The target was a DUF4286 domain-containing protein from Bacteroidota. Its site combined a set of β-strands, offering nonpolar side chains and exposed backbone, with neighboring helices and loops that carried several charged residues. The binder was a nanobody, and residues are numbered sequentially along each chain. All structures and outcomes described here came from computational prediction and evaluation of the interface, not from measurement.

Target sequence: MIIYNVTIKVANAIVTDWEAWMKTEHLPDMMKTGKFSGYRMCALEEVTDDDDSRTFVVQYECENMEAYRSYITEHSEMMRQDGIKRFGSQFIAFRTIMEMIQKG

Starting nanobody sequence: EVQLVESGGGLVQPGGSLTLSCAASGSVARNFEIAWYRQAPGKKRELVAEIDSIGDTFYMDSVKGRFTISRDNAKNSVYLQMNSLRAEDTAVYYCAATELGPGGQIKRHWGQGTLVTVSS

Modelled complex:
């Protein structure tokens, strides 16, 4: 199983609207691509940014690298444009690809 | 500390081309994401293009098909090839490098900028 990990730094000014958009629109839309079998969304605790922001982590579950590459090729550009169109530069994302080697 | 130095800006006529370079000094971790931003007079800084550590790219619609971002890990450099330039591309262009800090937080480093002017 592959984990598509997205770390997001979100300006406090937009956090409420960004969280609502994530929960009601973006996360459902990501699942509708059919490339992910699930997700988890967490807020980063115990770390304070100097820029008056909150940091979140979303981990999407992918069956394999082929499913991930298919998402990148077929959907990723549109999904990223939607966020940038709505919120501009008030959030920053960092993306990491990981293999799940153990689950408890 | 990561330091970023942009170069390649200048004056060019509409329809012309420029190549911007971003040279990194210090150790650039494999998982850094590199992006080009631009800021026109009186406007907010905006994303132009982004390349991750494995070479996947993203372009804003305003530049897609005209600009190409690429990465040369051996030279610790990222490039922005700008073709079919328009007056609205006039801006200061900034290179940015993004990494995760020890606590998993986002850390971003900025260059000083290079001016691109598209004018007759």
């Amino acid at each position: 199983m592959i984990i598509y990990n997205v770390t997001i730094k979100v300006a406090n000014a937009i956090v409420t609207d960004w969280e609502a958009w994530m929960k009601t629109e973006h996360l459902p839309d990501m699942m509708k691509t059919g490339k992910f079998s699930g997700y988890r969304m967490c807020a980063l605790e115990e770390v304070t940014d100097d820029d008056d922001s909150r940091t979140f982590v979303v981990q999407y579950e992918c069956e394999n690298m082929e499913a991930y590459r298919s998402y990148i090729t077929e959907h990723s550009e549109m999904m990223r444009q939607d966020g940038i169109k709505r919120f501009g530069s008030q959030f920053i994302a960092f993306r990491t690809i990981m293999e799940m080697i153990q689950k408890g | 500390e990561v330091q970023l130095v942009e170069s390649g800006g200048g004056l060019v006529q509409p329809g012309g081309s420029l190549t911007l370079s971003c040279a990194a000094s210090g150790s650039v971790a494999r998982n850094f994401e590199i992006a080009w931003y631009r800021q026109a007079p009186g406007k907010k800084r905006e994303l132009v293009a982004e390349i991750d550590s494995i070479g996947d790219t993203f372009y804003m619609d305003s530049v897609k098909g005209r600009f190409t971002i690429s990465r040369d890990n051996a030279k610790n450099s990222v490039y922005l090839q700008m073709n079919s330039l328009r007056a609205e591309d006039t801006a200061v262009y900034y290179c940015a490098a993004t990494e995760l800090g020890p606590g998993g937080q986002i850390k971003r480093h900025w260059g000083q900028g290079t001016l691109v002017t598209v004018s007759s």

In the starting model, which was the first working design, the binder's CDR3 lay against the strands, with Ile106 contacting target Thr7 through Lys9 and Ile92 through Phe94. CDR2 faced the helices, where binder Phe58 packed and binder Glu50 and Asp56 formed salt bridges with target Arg80 and Arg69, respectively.

The first candidate changed Asn31 to Glu, Phe58 to Tyr and Leu100 to Phe, and it ranked far lower than the working design. Binder Phe58 had rested on target Glu77, Arg80, Gln81 and Ile84, and Leu100 on target Thr7 and Phe94, while Asn31 in CDR1 only grazed Phe94. Larger side chains may have crowded the interface, but no reliable pose emerged to show which mutation mattered.

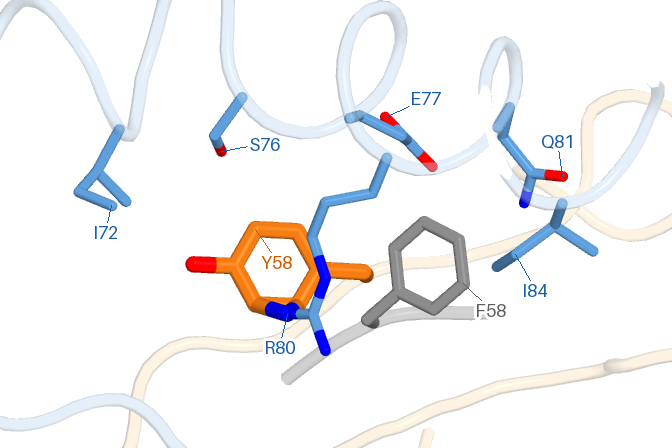
Binder Phe58 (gray) to Tyr (orange), with target residues in blue, including Glu77, Arg80, Gln81 and Ile84. Throughout, dashed lines are the polar contacts of just the one model drawn; some don't hold up in repeat predictions, and the text doesn't count them.

Combining Phe58 to Leu, Leu100 to Thr and Gln105 to Tyr was strongly disfavored by the calculation. Leu58 no longer reached target Gln81 and Ile84, Thr100 lost target Thr7, and Tyr105 gave up packing on target Val47. New salt bridges elsewhere apparently did not offset the thinner packing, though no single mutation could be blamed.

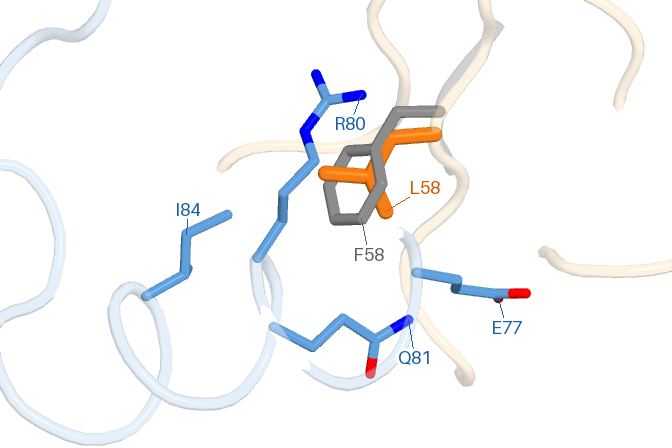
Binder Phe58 to Leu, with target Glu77, Arg80, Gln81 and Ile84.

A candidate with Glu50 to Tyr, Ile54 to Glu and Ile106 to Glu ranked far lower. It could not be placed on the target with confidence. Binder Ile54 had only brushed target Arg69, so the likelier costs were losing the acid paired with target Arg80 and putting a charge on the largely nonpolar strand patch.

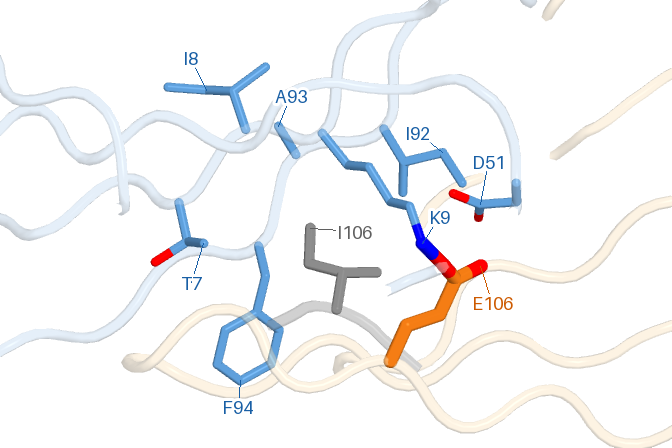
Binder Ile106 to Glu, with target residues including Thr7, Lys9, Ile92 and Phe94.

Gln105 to Thr, alone in CDR3, left the ranking about the same and was not kept. Both side chains packed against target Val47, suggesting that this loop contact did not need the length of glutamine. Salt bridges that appeared elsewhere, to target Arg80 and Lys85, brought no evident benefit.

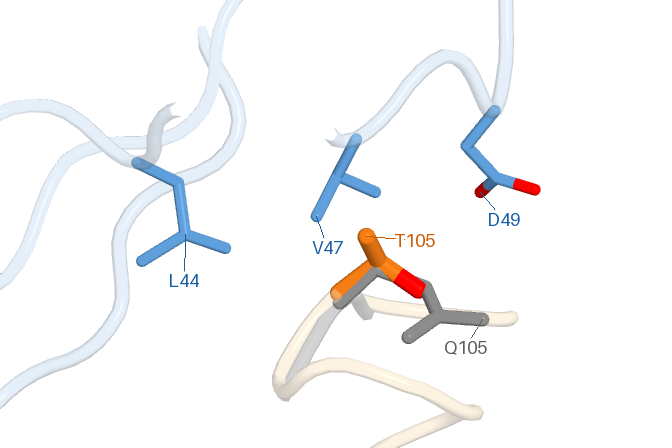
Binder Gln105 to Thr, with target Leu44, Val47 and Asp49.

Gly103 to Ser, also in CDR3, was expected neither to help nor to hurt, and the working design stayed as it was. Glycine had skimmed target Leu44 and Val47, and serine skimmed only Leu44, consistent with a position at the rim of the interface.

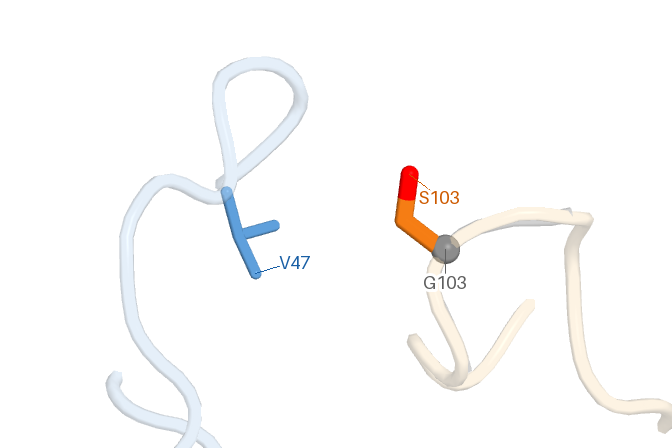
Binder Gly103 to Ser, with target Val47.

Together, Ile54 to Glu, Tyr59 to Asn and Ile106 to Gly were predicted to weaken binding greatly. The model gave no dependable pose. Binder Ile54 had been marginal, and Tyr59 had bonded to target Gln81 through its backbone, which asparagine also has. Removing the whole side chain from the strand patch at binder position 106 was therefore a plausible cause, although it was not isolated.

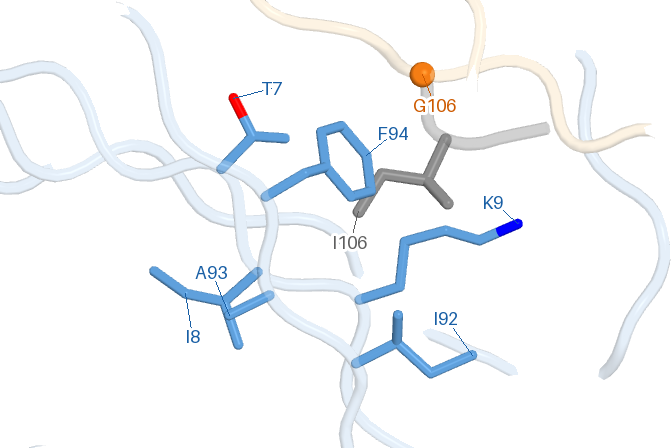
Binder Ile106 to Gly, with target Thr7 through Lys9 and Ile92 through Phe94.

The next candidate carried Asn31 to Gln, Tyr59 to Pro and Ile106 to Thr, and ranked far lower. Gln31 still grazed target Phe94, and Pro59 preserved the backbone hydrogen bond to target Gln81. Thr106, however, retained only target Lys9 from the patch that isoleucine had covered. Threonine was probably too small and polar there, though proline may also have strained CDR2.

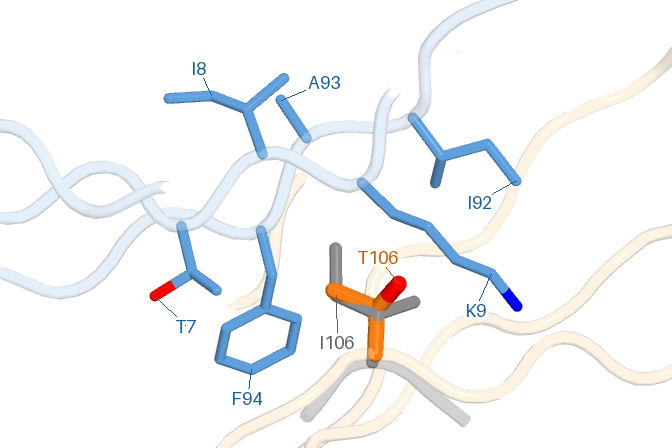
Binder Ile106 to Thr, with target Thr7 through Lys9 and Ile92 through Phe94.

Ala29 to Leu, Thr98 to Ile and Ile106 to Leu were jointly favored by the calculation, and this candidate became the working design. Leu106 covered the same patch as isoleucine and added a backbone hydrogen bond to target Lys9. Ile98 lay against target Ile92, whereas threonine had touched Phe94, and position 29 in CDR1 made no lasting contact before or after. Elsewhere, binder Glu33 and Asp52 gained salt bridges to target Arg95 and Arg80, and binder Leu47 met target Ile84. A better nonpolar fit along the strands was a reasonable explanation, but the credit belonged to the set.

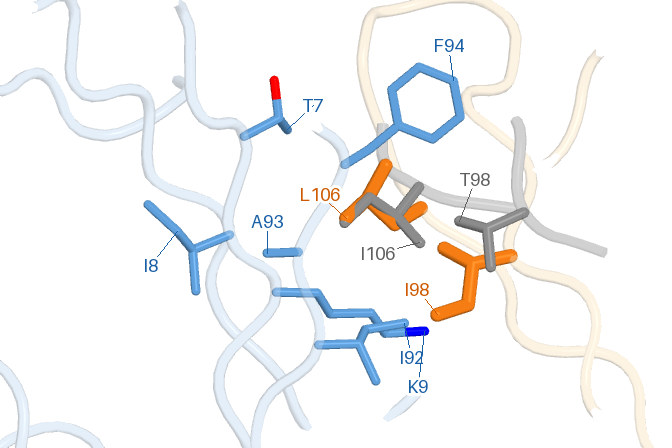
Binder Ile106 to Leu and Thr98 to Ile, with target Thr7 through Lys9 and Ile92 through Phe94.

With Arg108 to Gln in CDR3, the ranking hardly moved, so arginine stayed. Glutamine kept the packing on target Ile92 but lost a hydrogen bond to the backbone of target Ser89. Neither that bond nor the positive charge seemed essential.

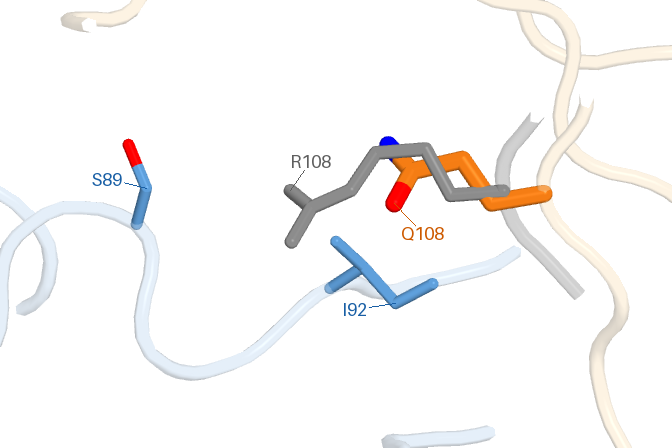
Binder Arg108 to Gln, with target Ser89 and Ile92.

Ile54 to Tyr, a single mutation in CDR2, was predicted to strengthen binding and was carried forward. By this stage the isoleucine lay against target Arg95, Thr96 and Ile97. Tyrosine packed on Thr96 and Ile97 and hydrogen-bonded to the backbone of Ile97. A ring bearing a polar group can cover a strand while satisfying its exposed backbone, which probably outweighed the contacts lost by binder Asp52 and Ser53.

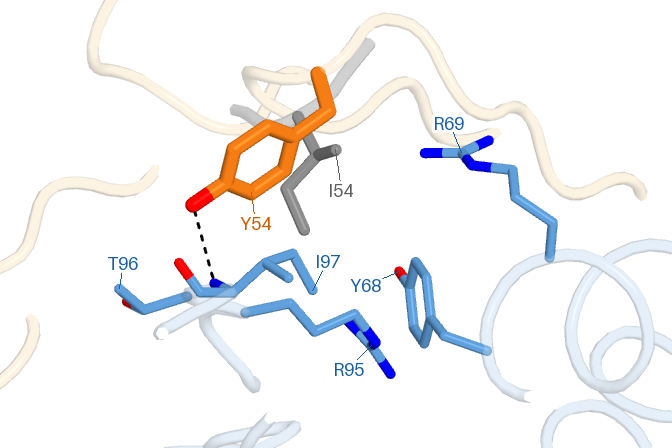
Binder Ile54 to Tyr, with target Tyr68, Arg69, Arg95, Thr96 and Ile97.

A candidate combining Asp52 to Asn, Asp56 to Glu and Phe58 to Met ranked level with the working design and was set aside. Binder position 52 had no stable contact in either form. Glu56 exchanged the salt bridge to target Arg69 for a hydrogen bond to target Tyr68 and packing on Tyr68 and Ile72. Met58 held target Glu77 and Arg80 but released Gln81 and Ile84. Gains and losses may have cancelled, or each may have been small.

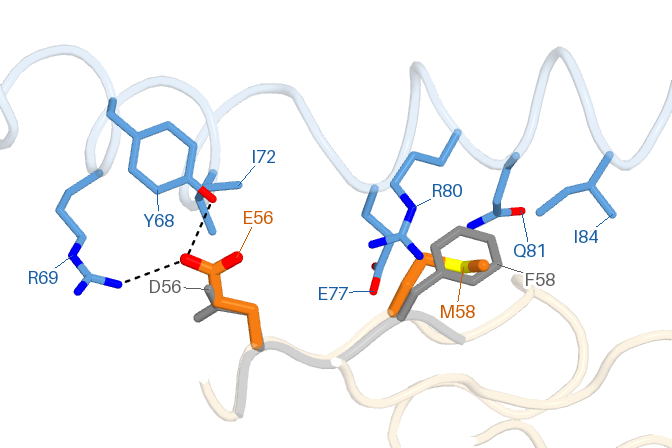
Binder Phe58 to Met and Asp56 to Glu, with target residues including Tyr68, Arg69, Glu77 and Arg80.

Gly103 to Ile made no appreciable difference to predicted binding and was not adopted. Even this bulky side chain only brushed target Leu44 and Val47, again suggesting a tolerant position with little to grip.

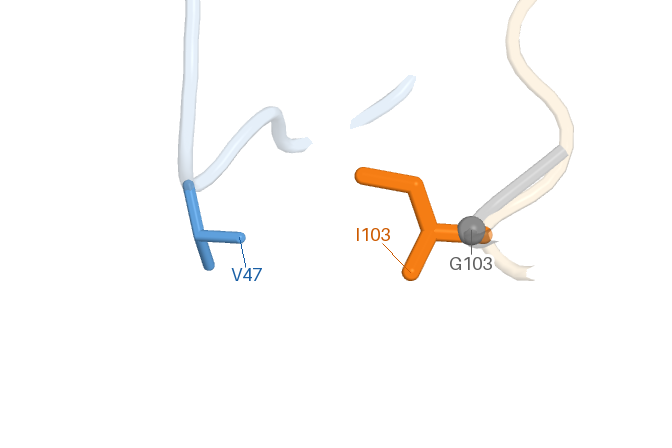
Binder Gly103 to Ile, with target Val47.

Glu33 to Thr, Ser53 to Ile and Gly103 to Ser together ranked higher, and all entered the working design. In CDR1, Thr33 stayed against target Phe94 but gave up glutamate's salt bridge and hydrogen bond to target Arg95. Ile53 now packed on Phe94 too, where serine had only grazed Arg95, and binder Gln105 gained a hydrogen bond to target Asp49. Ser103 remained peripheral and had earlier been neutral alone. The gain thus plausibly came from more nonpolar surface around the target's aromatic ring, although the mutations at 33 and 53 were not separated.

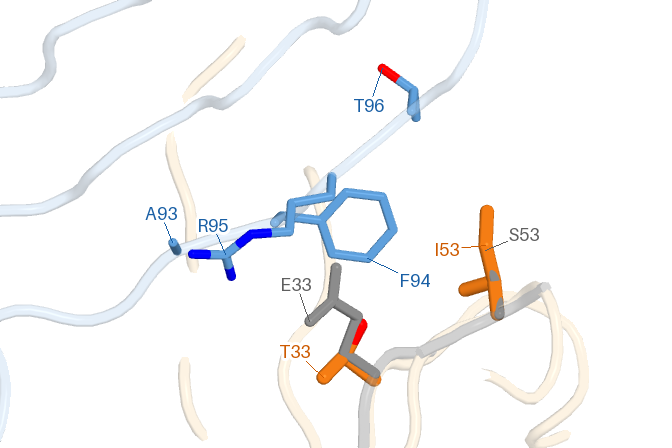
Binder Glu33 to Thr and Ser53 to Ile, with target Ala93, Phe94, Arg95 and Thr96.

The CDR1 mutations Arg30 to Ser, Asn31 to Arg and Ile34 to Met were neither favored nor disfavored as a group, and were dropped. Positions 30 and 34 made no persistent contact, and position 31 stayed at the fringe of target Phe94, so there was probably little to gain or lose.

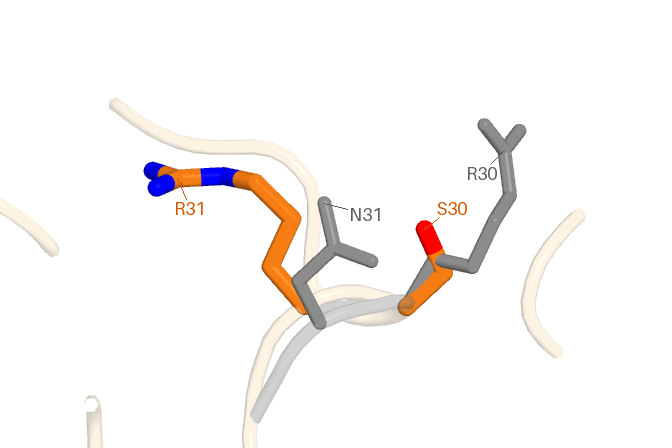
Binder Asn31 to Arg and Arg30 to Ser, with no target residue near enough to be drawn.

Changing Glu50 to Gln, Tyr59 to Thr and Ile98 to Leu was expected to hurt greatly. Thr59 kept the backbone hydrogen bond to target Gln81, and Leu98 still met target Ile92, but Gln50 lost the salt bridge to target Arg80. Because glutamine is similar in size to glutamate, the missing charge was the leading suspect, though binder Gln105 also lost its hold on target Asp49.

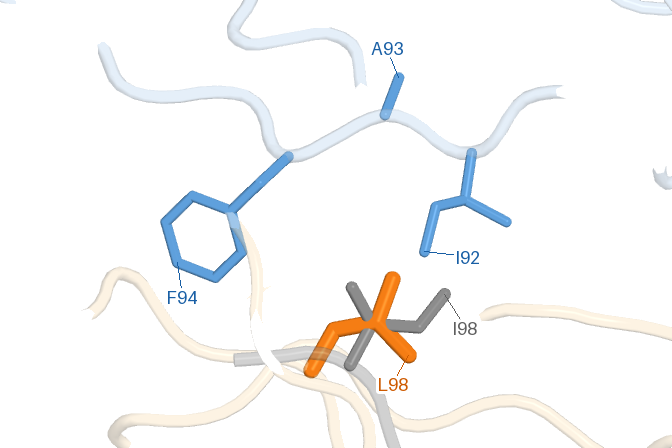
Binder Ile98 to Leu, with target Ile92, Ala93 and Phe94.

A candidate with Thr33 to Leu, Ile53 to Phe and Tyr54 to Asn ranked lower. Leu33 and Phe53 both remained on target Phe94, whereas Asn54 lost tyrosine's packing on target Thr96 and Ile97 and its hydrogen bond. The salt bridge from binder Asp56 to target Arg69 also disappeared. Asparagine was probably too short to reach the strand, although the larger residues around Phe94 may have contributed.

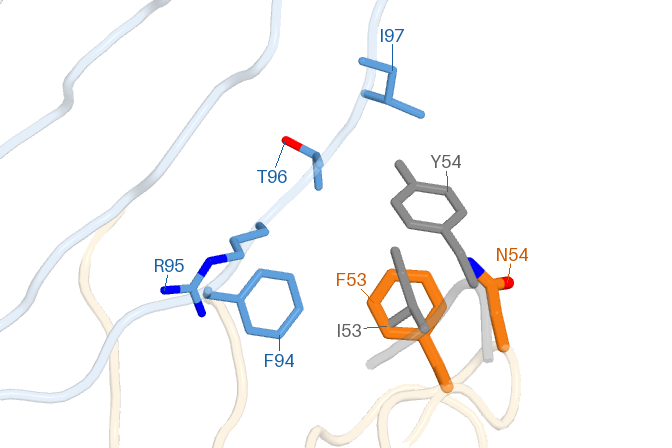
Binder Ile53 to Phe and Tyr54 to Asn, with target Phe94, Arg95, Thr96 and Ile97.

Glu50 to Ile, on its own, was predicted to weaken binding greatly. No trustworthy pose was found, but isoleucine cannot form the salt bridge that glutamate had made with target Arg80. This candidate isolated binder position 50, and it agreed with those carrying tyrosine or glutamine there in suggesting a need for negative charge.

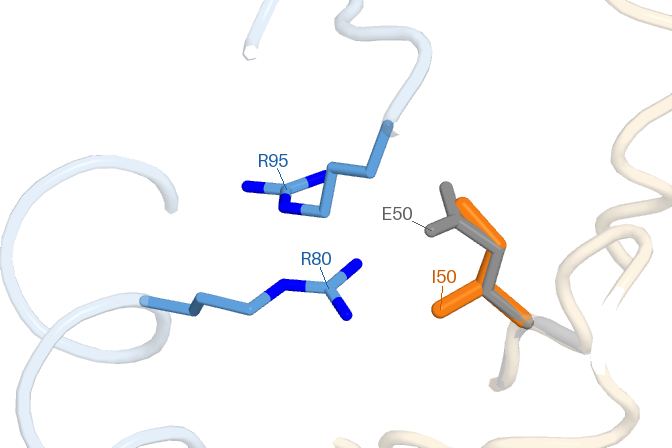
Binder Glu50 to Ile, laid onto the working design's pose, with target Arg80 and Arg95.

The best design overall carried Ala29 to Leu, Glu33 to Thr, Ser53 to Ile, Ile54 to Tyr, Thr98 to Ile, Gly103 to Ser and Ile106 to Leu. It ranked far higher than the starting nanobody, and its interface was predicted with confidence.

Final nanobody sequence: EVQLVESGGGLVQPGGSLTLSCAASGSVLRNFTIAWYRQAPGKKRELVAEIDIYGDTFYMDSVKGRFTISRDNAKNSVYLQMNSLRAEDTAVYYCAAIELGPSGQLKRHWGQGTLVTVSS

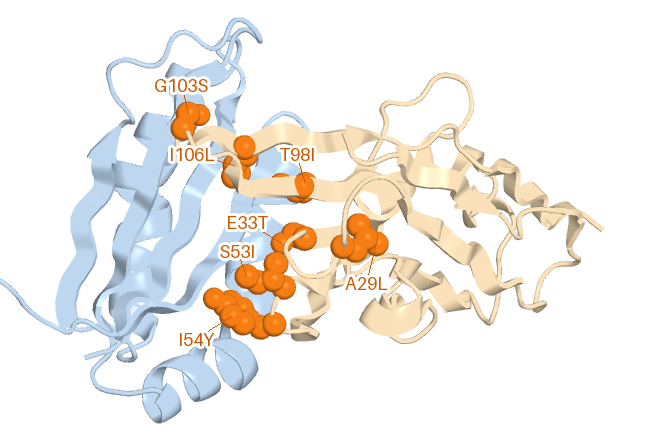
The whole final complex, with the target in pale blue, the binder in pale orange and the side chains that differ from the start as orange spheres.

On this target's strands, the predictions favored nonpolar coverage with hydrogen bonds alongside. Binder position 106 suited a large aliphatic residue such as leucine, spanning target Thr7 through Lys9 and Ile92 through Phe94. Binder Thr33, Ile53 and Leu100 surrounded target Phe94, binder Ile98 met target Ile92, and a tyrosine at binder position 54 reached the backbone of target Ile97. On the helices, the predictions favored glutamate at binder position 50, opposite target Arg80, and accommodated a large hydrophobic residue at 58. Binder positions 103, 105 and 108 each tolerated the single mutations tried, and extra salt bridges did not reliably raise the ranking. The clearest change to avoid was removing the acid at 50. On the less direct evidence of combined mutations, the predictions also disfavored a small, polar or charged residue at 106 and a short polar one at 54.